Editing a minibinder against a TF-B3 domain

The binder covers a surface of helices, loops and neighbouring strands on a TF-B3 domain-containing protein from Glycine subgen. Soja. An exposed loop carrying tyrosine, proline and valine runs through the middle, flanked by hydroxyl and acidic side chains. All structures and outcomes here are computed predictions, and none has been measured in the laboratory.

Target sequence: MPPLEQQTCGRPVPRLTTRKYVWTTEVTQSMLGASYPLVLPTSVGPYVHACAQHMTILRKHAPALQWNVIVNGEKYITRPWYQFLVDSDFIHGDEISFYFRSYDKVWEMVIRRQKDWEDTDSD

Starting binder: QSFEELFREHLRMLMRIQREYDAEVEREGGPSRETRRKHNRRRDDFVDEFARRNPAFREWLERQ

Folding the sequences together gives this model.
């Protein structure tokens, strides 16, 4: 069979621009120690409103997460955040980036583990 | 001071720390590595100090 590389011109490439980057959280030592609240940046507010304070978060190779955002002046998440970190064996220095898809109001999560990050951060 | 009042104070301080970081990130056009590290140290230092001053609060939080 000939290679199919030239046929890729006819197939749509998945568009990363169909999701909008919202924010990144770095896992810190204190987050791993107890169920402290995760305070969301102010810029996240419109997206929390768009999903009616319920985040359905798609993950690569794992079931989606369902998190409710507590709104009391500011926006934060409590026990589900800590439990997620523990269940997924995060360590200090790992990063989690959140994206939002406006068309279906679903979030996507991208994880960068510190061990993988070391190859890209030479400074 | 009840644990709920302590939680609100803890949360208020975390929110202040976050707002200051967000403003710094905006002024820089995005988080630099140094600004991110400074923020993470500041947050963790606060969390550790608050827990040290209020040891029953950490135990209460762990049970929630």
């Amino acid at each position: 069979m000939p290679p199919l590389e030239q046929q890729t011109c006819g197939r749509p490439v998945p568009r990363l621009t169909t999701r909008k980057y919202v924010w990144t959280t770095e896992v810190t030592q204190s987050m791993l120690g107890a169920s402290y609240p995760l305070v969301l940046p102010t810029s996240v507010g419109p997206y929390v409103h768009a999903c009616a304070q319920h985040m359905t978060i798609l993950r690569k190779h794992a079931p989606a997460l369902q998190w409710n955002v507590i709104v009391n002046g500011e926006k934060y998440i409590t026990r589900p955040w800590y439990q997620f970190l523990v269940d997924s064996d995060f360590i200090h220095g790992d990063e989690i980036s959140f994206y939002f898809r406006s068309y279906d109001k679903v979030w996507e999560m991208v994880i960068r583990r510190q061990k993988d990050w070391e190859d890209t951060d030479s400074d | 001071q009840s644990f709920e009042e302590l939680f609100r104070e803890h949360l208020r301080m975390l929110m202040r720390i976050q707002r200051e970081y967000d403003a710094e990130v905006e002024r820089e056009g995005g988080p630099s590595r140094e600004t991110r590290r400074k923020h993470n140290r500041r947050r963790d230092d606060f969390v550790d100090e608050f827990a040290r001053r209020n040891p029953a609060f950490r135990e209460w939080l762990e049970r929630q």

The binder has 64 residues in three helices. Helix 1 lies along target Y36, P37, V39 and P41, helix 2 faces target E26, T28 and S30, and helix 3 reaches target A34 and S35. Edits always refer to the binder. Each variant is built from and compared with the best design so far, called the template.

The first variant is Q18L/R19Y, in helix 1. Binder Q18 packs against target V39 and P41, while R19 grazes target T42. Predicted binding is far weaker, and no reliable bound arrangement emerges. Both edits replace flexible polar side chains with more hydrophobic ones, and either could be responsible.

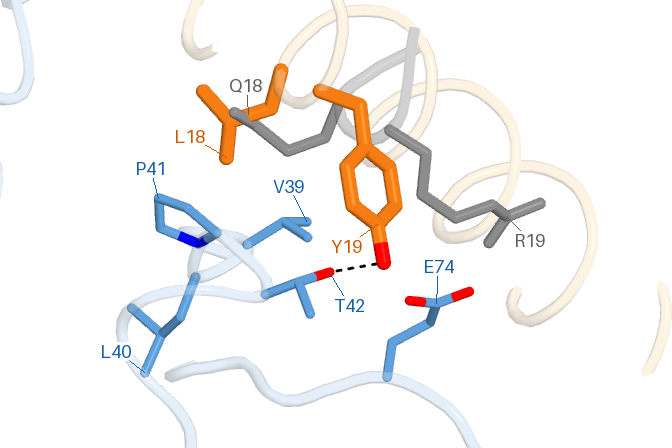
Q18L/R19Y near target V39, P41 and T42, with old side chains gray, new ones orange and target residues blue. Throughout, dashed lines are the polar contacts of just the one model drawn; some don't hold up in repeat predictions, and the text doesn't count them.

In L11I/E62R, the helix 1 leucine rests on target P37 and Y76, and the helix 3 glutamate on target A34. The variant ranks worse. I11 keeps the same partners and R62 adds a hydrogen bond to the backbone of target G33, but binder M15 loses target V39 and binder L61 loses target S35. The new bond may not repay the lost packing.

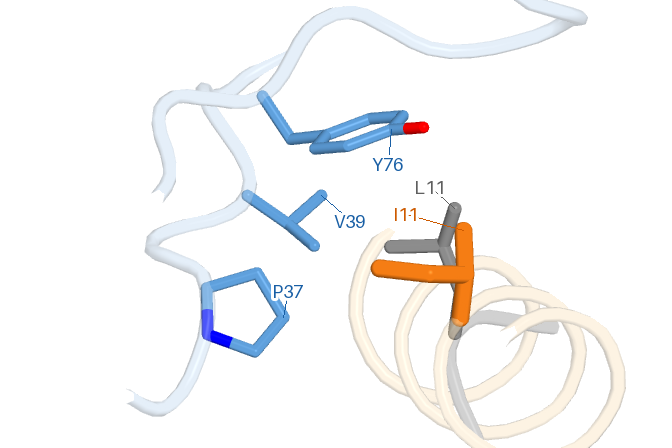
L11I beside target P37, V39 and Y76.

Q64W changes the binder's last residue, which has no consistent contact with the target. Predicted binding is about the same. The tryptophan only brushes target S35 and R79, and binder L61 slips off target S35. A large ring probably offers little when so little of it is buried.

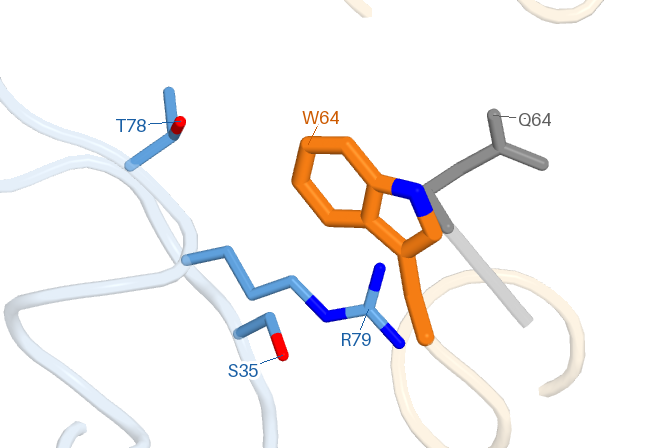
Q64W near target S35, T78 and R79.

L14I/R19I returns to helix 1, where L14 touches target V39 and R19 lies at the edge of target T42. This pair ranks worse. The contacts are essentially unchanged and do not explain the result. Isoleucine branches close to the backbone and suits a helix less well than either original residue, which may contribute.

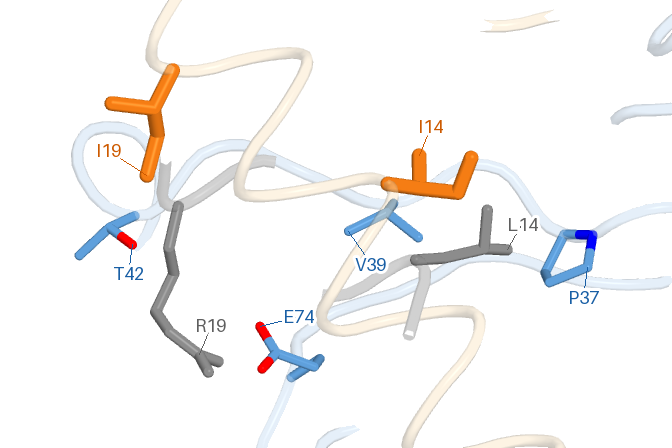
L14I/R19I with target P37, V39, T42 and E74.

D22S/N40Q alters two polar contacts. D22, in helix 1, packs on target P41 and hydrogen-bonds to the backbone of target T42. N40, in helix 2, bonds to target E26 and lies against target T28. The result is much weaker predicted binding, with no dependable placement. Hydrogen bonds are sensitive to distance, so shortening one side chain or lengthening the other could break them.

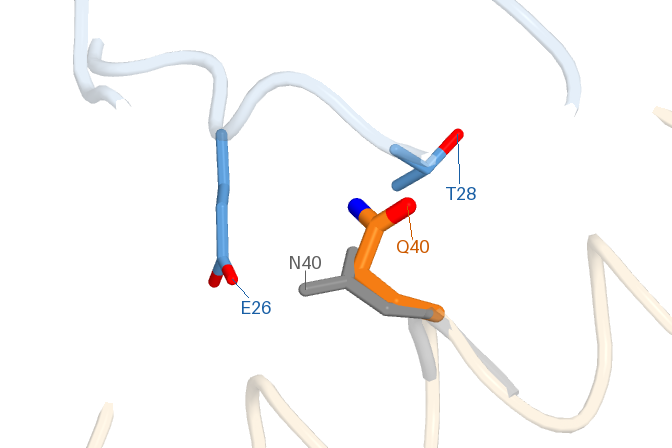
N40Q, laid onto the earlier design's pose, beside target E26 and T28.

Next comes D44R/L61F. In helix 2, D44 hydrogen-bonds to the hydroxyls of target T28 and S30 and the backbone of target Q29 and S30. L61, in helix 3, packs on target S35 and Y36 and bonds to that serine through its own backbone. The variant ranks far worse and has no convincing bound structure. Arginine cannot replace aspartate as a hydrogen-bond acceptor, though the bulkier phenylalanine may also be at fault.

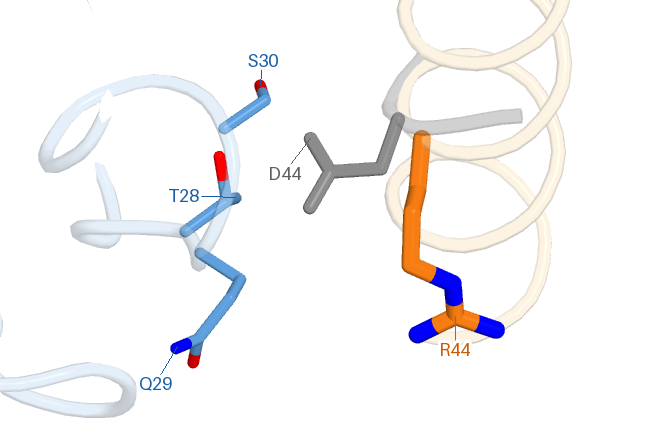
D44R, laid onto the earlier design's pose, with target T28, Q29 and S30.

L61D changes only the leucine lying against target S35 and Y36. Predicted binding weakens sharply, leaving the binder's position uncertain. A likely reason is the cost of stripping water from a carboxylate beside the tyrosine ring, with no positive partner to compensate.

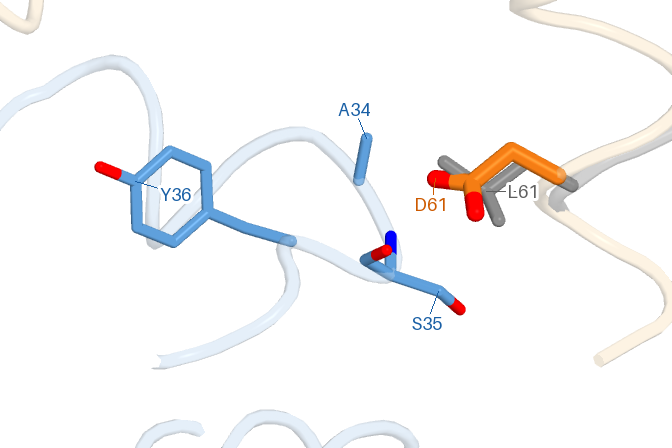
L61D beside target A34, S35 and Y36.

L11Q/L61F replaces the leucine on target P37 and Y76 along with the one on target S35 and Y36. It ranks far worse, without a settled complex. Glutamine brings a polar amide to a nonpolar patch, but L61F is shared with D44R/L61F and could account for both results.

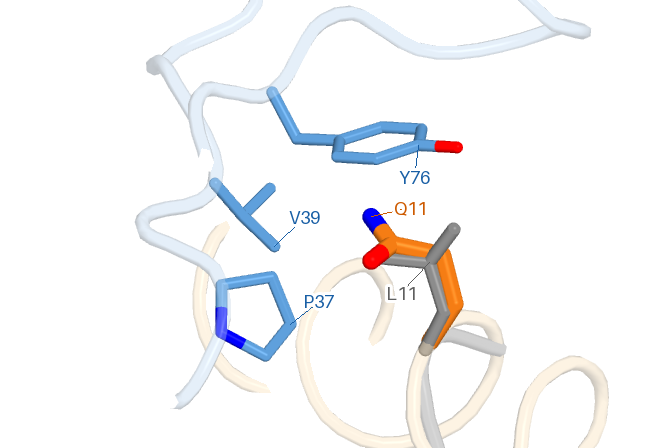
L11Q, laid onto the earlier design's pose, near target P37, V39 and Y76.

F7L/L11Y edits neighbours one helical turn apart, both packed on target P37 and Y76. Here predicted binding is much weaker, and no trustworthy arrangement appears. Moving the aromatic ring along the helix may leave a gap at binder position 7 and crowd position 11.

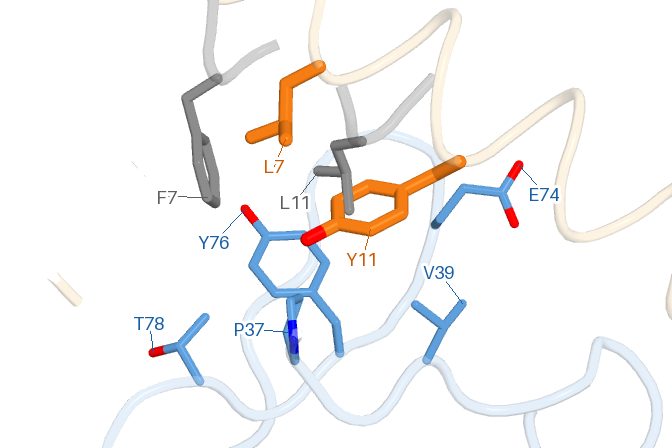
F7L/L11Y with target P37, V39, E74, Y76 and T78.

In H10Q/E34A, the helix 1 histidine touches target Y36 and P37, while the helix 2 glutamate has no regular partner on the target. The variant ranks better and becomes the template. Q10 retains only target Y36, A34 stays out of contact, and binder F7 and L14 lose target Y76 and V39 respectively. These contacts do not explain the gain. Glutamine and alanine both suit helices and might steady the binder, but neither edit can be credited alone.

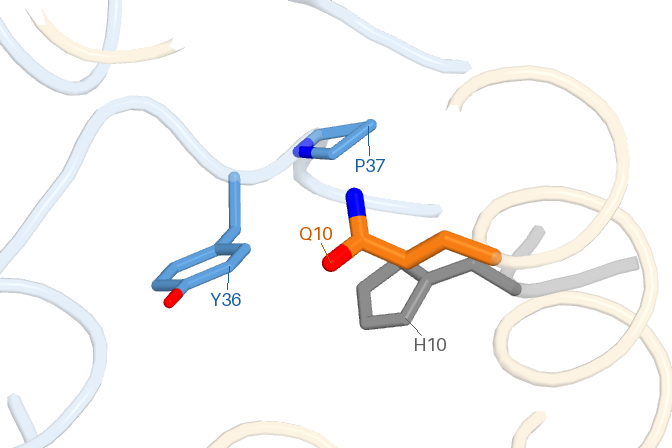
H10Q beside target Y36 and P37.

L61A trims the leucine that, in this template, packs on target S35 and Y36. Predicted binding is stronger, and the edit is carried forward. The backbone of A61 hydrogen-bonds to target S35, and binder R43 meets target Y36. Meanwhile binder R36 loses its salt bridge to target E95, and binder D44 its bonds to the target backbone. A small, uncharged side chain probably lets helix 3 settle against the loop without the burial cost of aspartate.

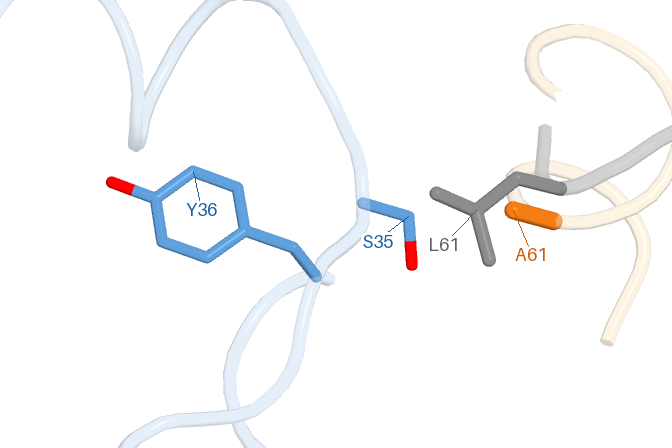
L61A beside target S35 and Y36.

Q18N shortens the binder glutamine, now lying across target V39, L40 and P41, by one carbon. The variant ranks far worse and yields no reliable complex. Since the amide is retained, the result suggests that reach matters here.

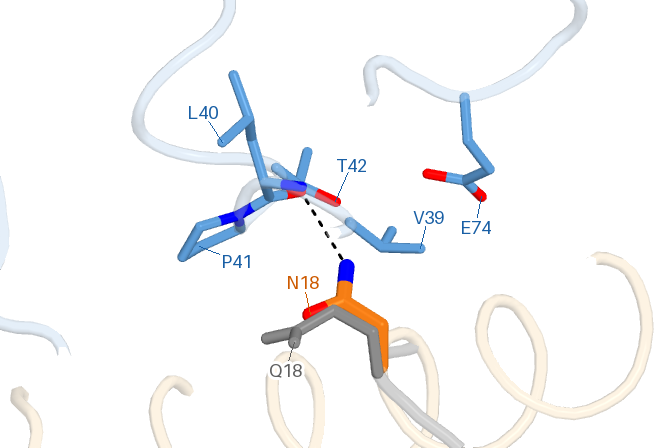
Q18N near target V39, L40, P41 and T42.

V47I/A61S enlarges the helix 2 valine packed on target S30 and Y36, and adds a hydroxyl to the alanine whose backbone bonds to target S35. Weaker predicted binding follows. I47 keeps target Y36 but loses target S30, while S61 bonds to the backbone of target S35. The larger side chain may fit less snugly, or the hydroxyl may be costly to bury.

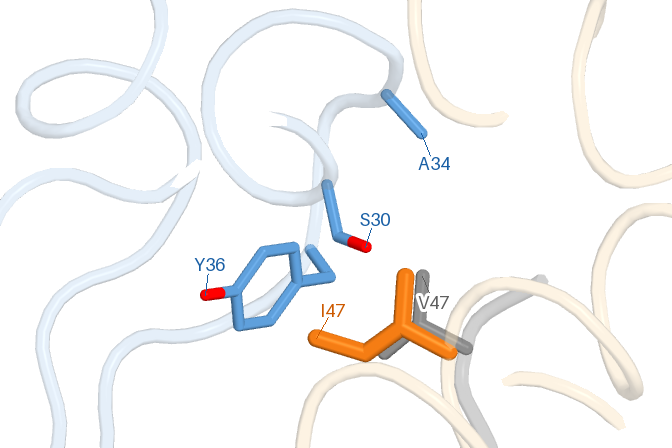
V47I with target S30, A34 and Y36.

Q18L, now on its own, replaces the glutamine spanning target V39, L40 and P41. It ranks far worse. Of these partners, leucine keeps only V39. Binder D22 loses target P41 and T42, and binder M15 loses target Y76, although binder F7 regains that tyrosine and binder R36 regains target E95. Together with Q18N, this suggests that glutamine's long, slender shape and polar tip help seat this end of helix 1.

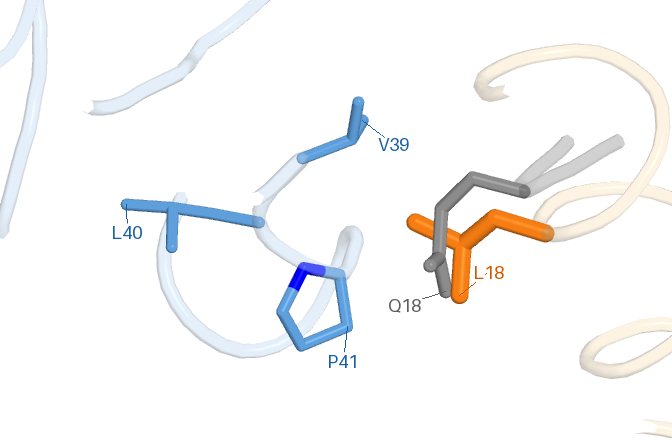
Q18L beside target V39, L40 and P41.

M15V/A51F changes a helix 1 methionine touching target V39, E74 and Y76, and a helix 2 alanine with no lasting target contact. Predicted binding strengthens, making this the template. V15 keeps target V39 and E74, F51 packs on target A34 and Y36, and binder R36 again pairs with target E95. The ring plausibly fills unused space beside the tyrosine, although its effect is not separated from the valine's.

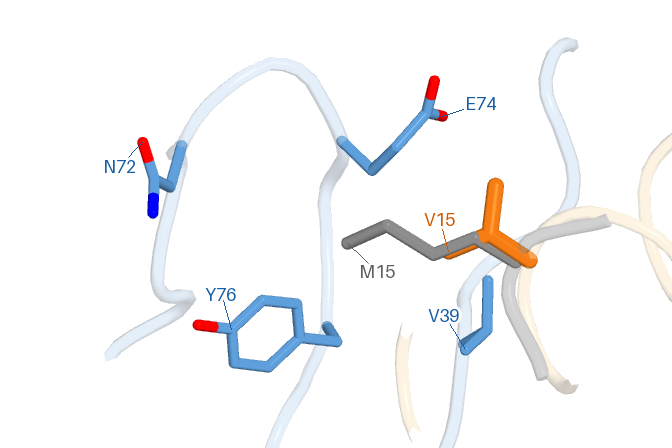
M15V near target V39, N72, E74 and Y76.

N40D/R43I edits helix 2, where N40 bonds to target E26 and packs on target T28, and R43 skims target T28, M31 and Y36. The variant ranks worse. I43 packs on target Y36, but D40 places a negative charge next to target E26. Binder D44 also loses its packing on target T28, and binder A61 its bond to target S35. Repulsion between the carboxylates is a likely contributor.

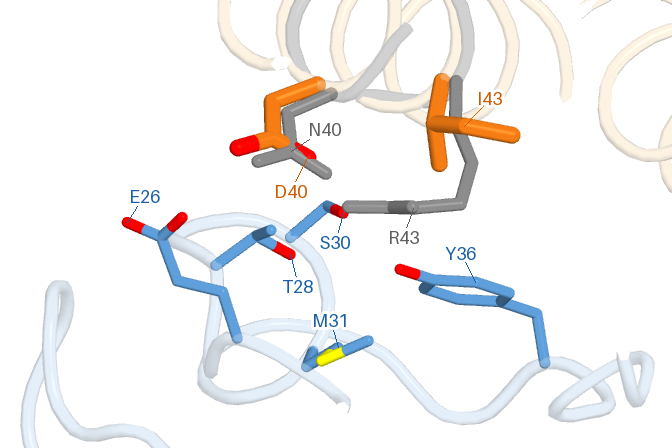
N40D/R43I with target E26, T28, S30, M31 and Y36.

The best design carries H10Q, M15V, E34A, A51F and L61A. It ranks far better than the starting binder, and its interface is predicted with confidence.

Final binder: QSFEELFREQLRMLVRIQREYDAEVEREGGPSRATRRKHNRRRDDFVDEFFRRNPAFREWAERQ

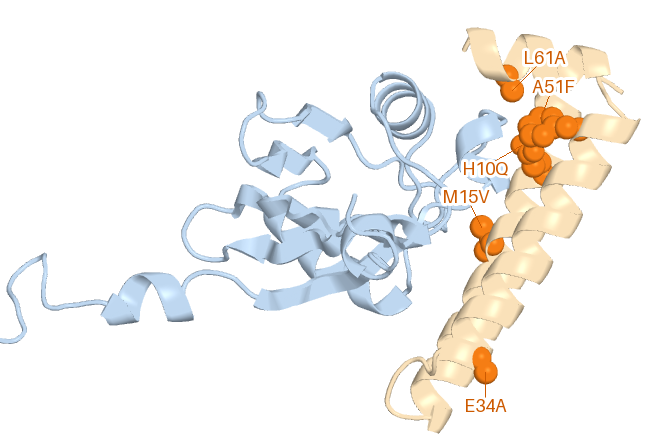
The final complex, with the target pale blue, the binder pale orange and side chains that differ from the start as orange spheres.

The predictions favor a nonpolar centre with closely fitted polar edges. Binder F7, L11, L14 and V15 cover the patch formed by target Y36, P37, V39 and Y76, while binder V47 and F51 meet target Y36 from helix 2. The clearest single-position preferences are glutamine at binder position 18, over target V39 and P41, and a small nonpolar residue at binder position 61, whose backbone bonds to target S35.

At the edges, the favored design offers acceptors, binder D22 and D44, to target T42 and to target T28 and S30 respectively. It meets target E26 with the neutral amide of binder N40, and pairs binder R19 and R36 with target E74 and E95. The predictions argue against shortening Q18 or making it leucine, and against an acid at binder position 61. More tentatively, because the evidence comes from paired edits, they discourage an acid facing target E26, replacing L11, and changing the length or charge of the hydrogen-bonding residues at binder positions 22, 40 and 44.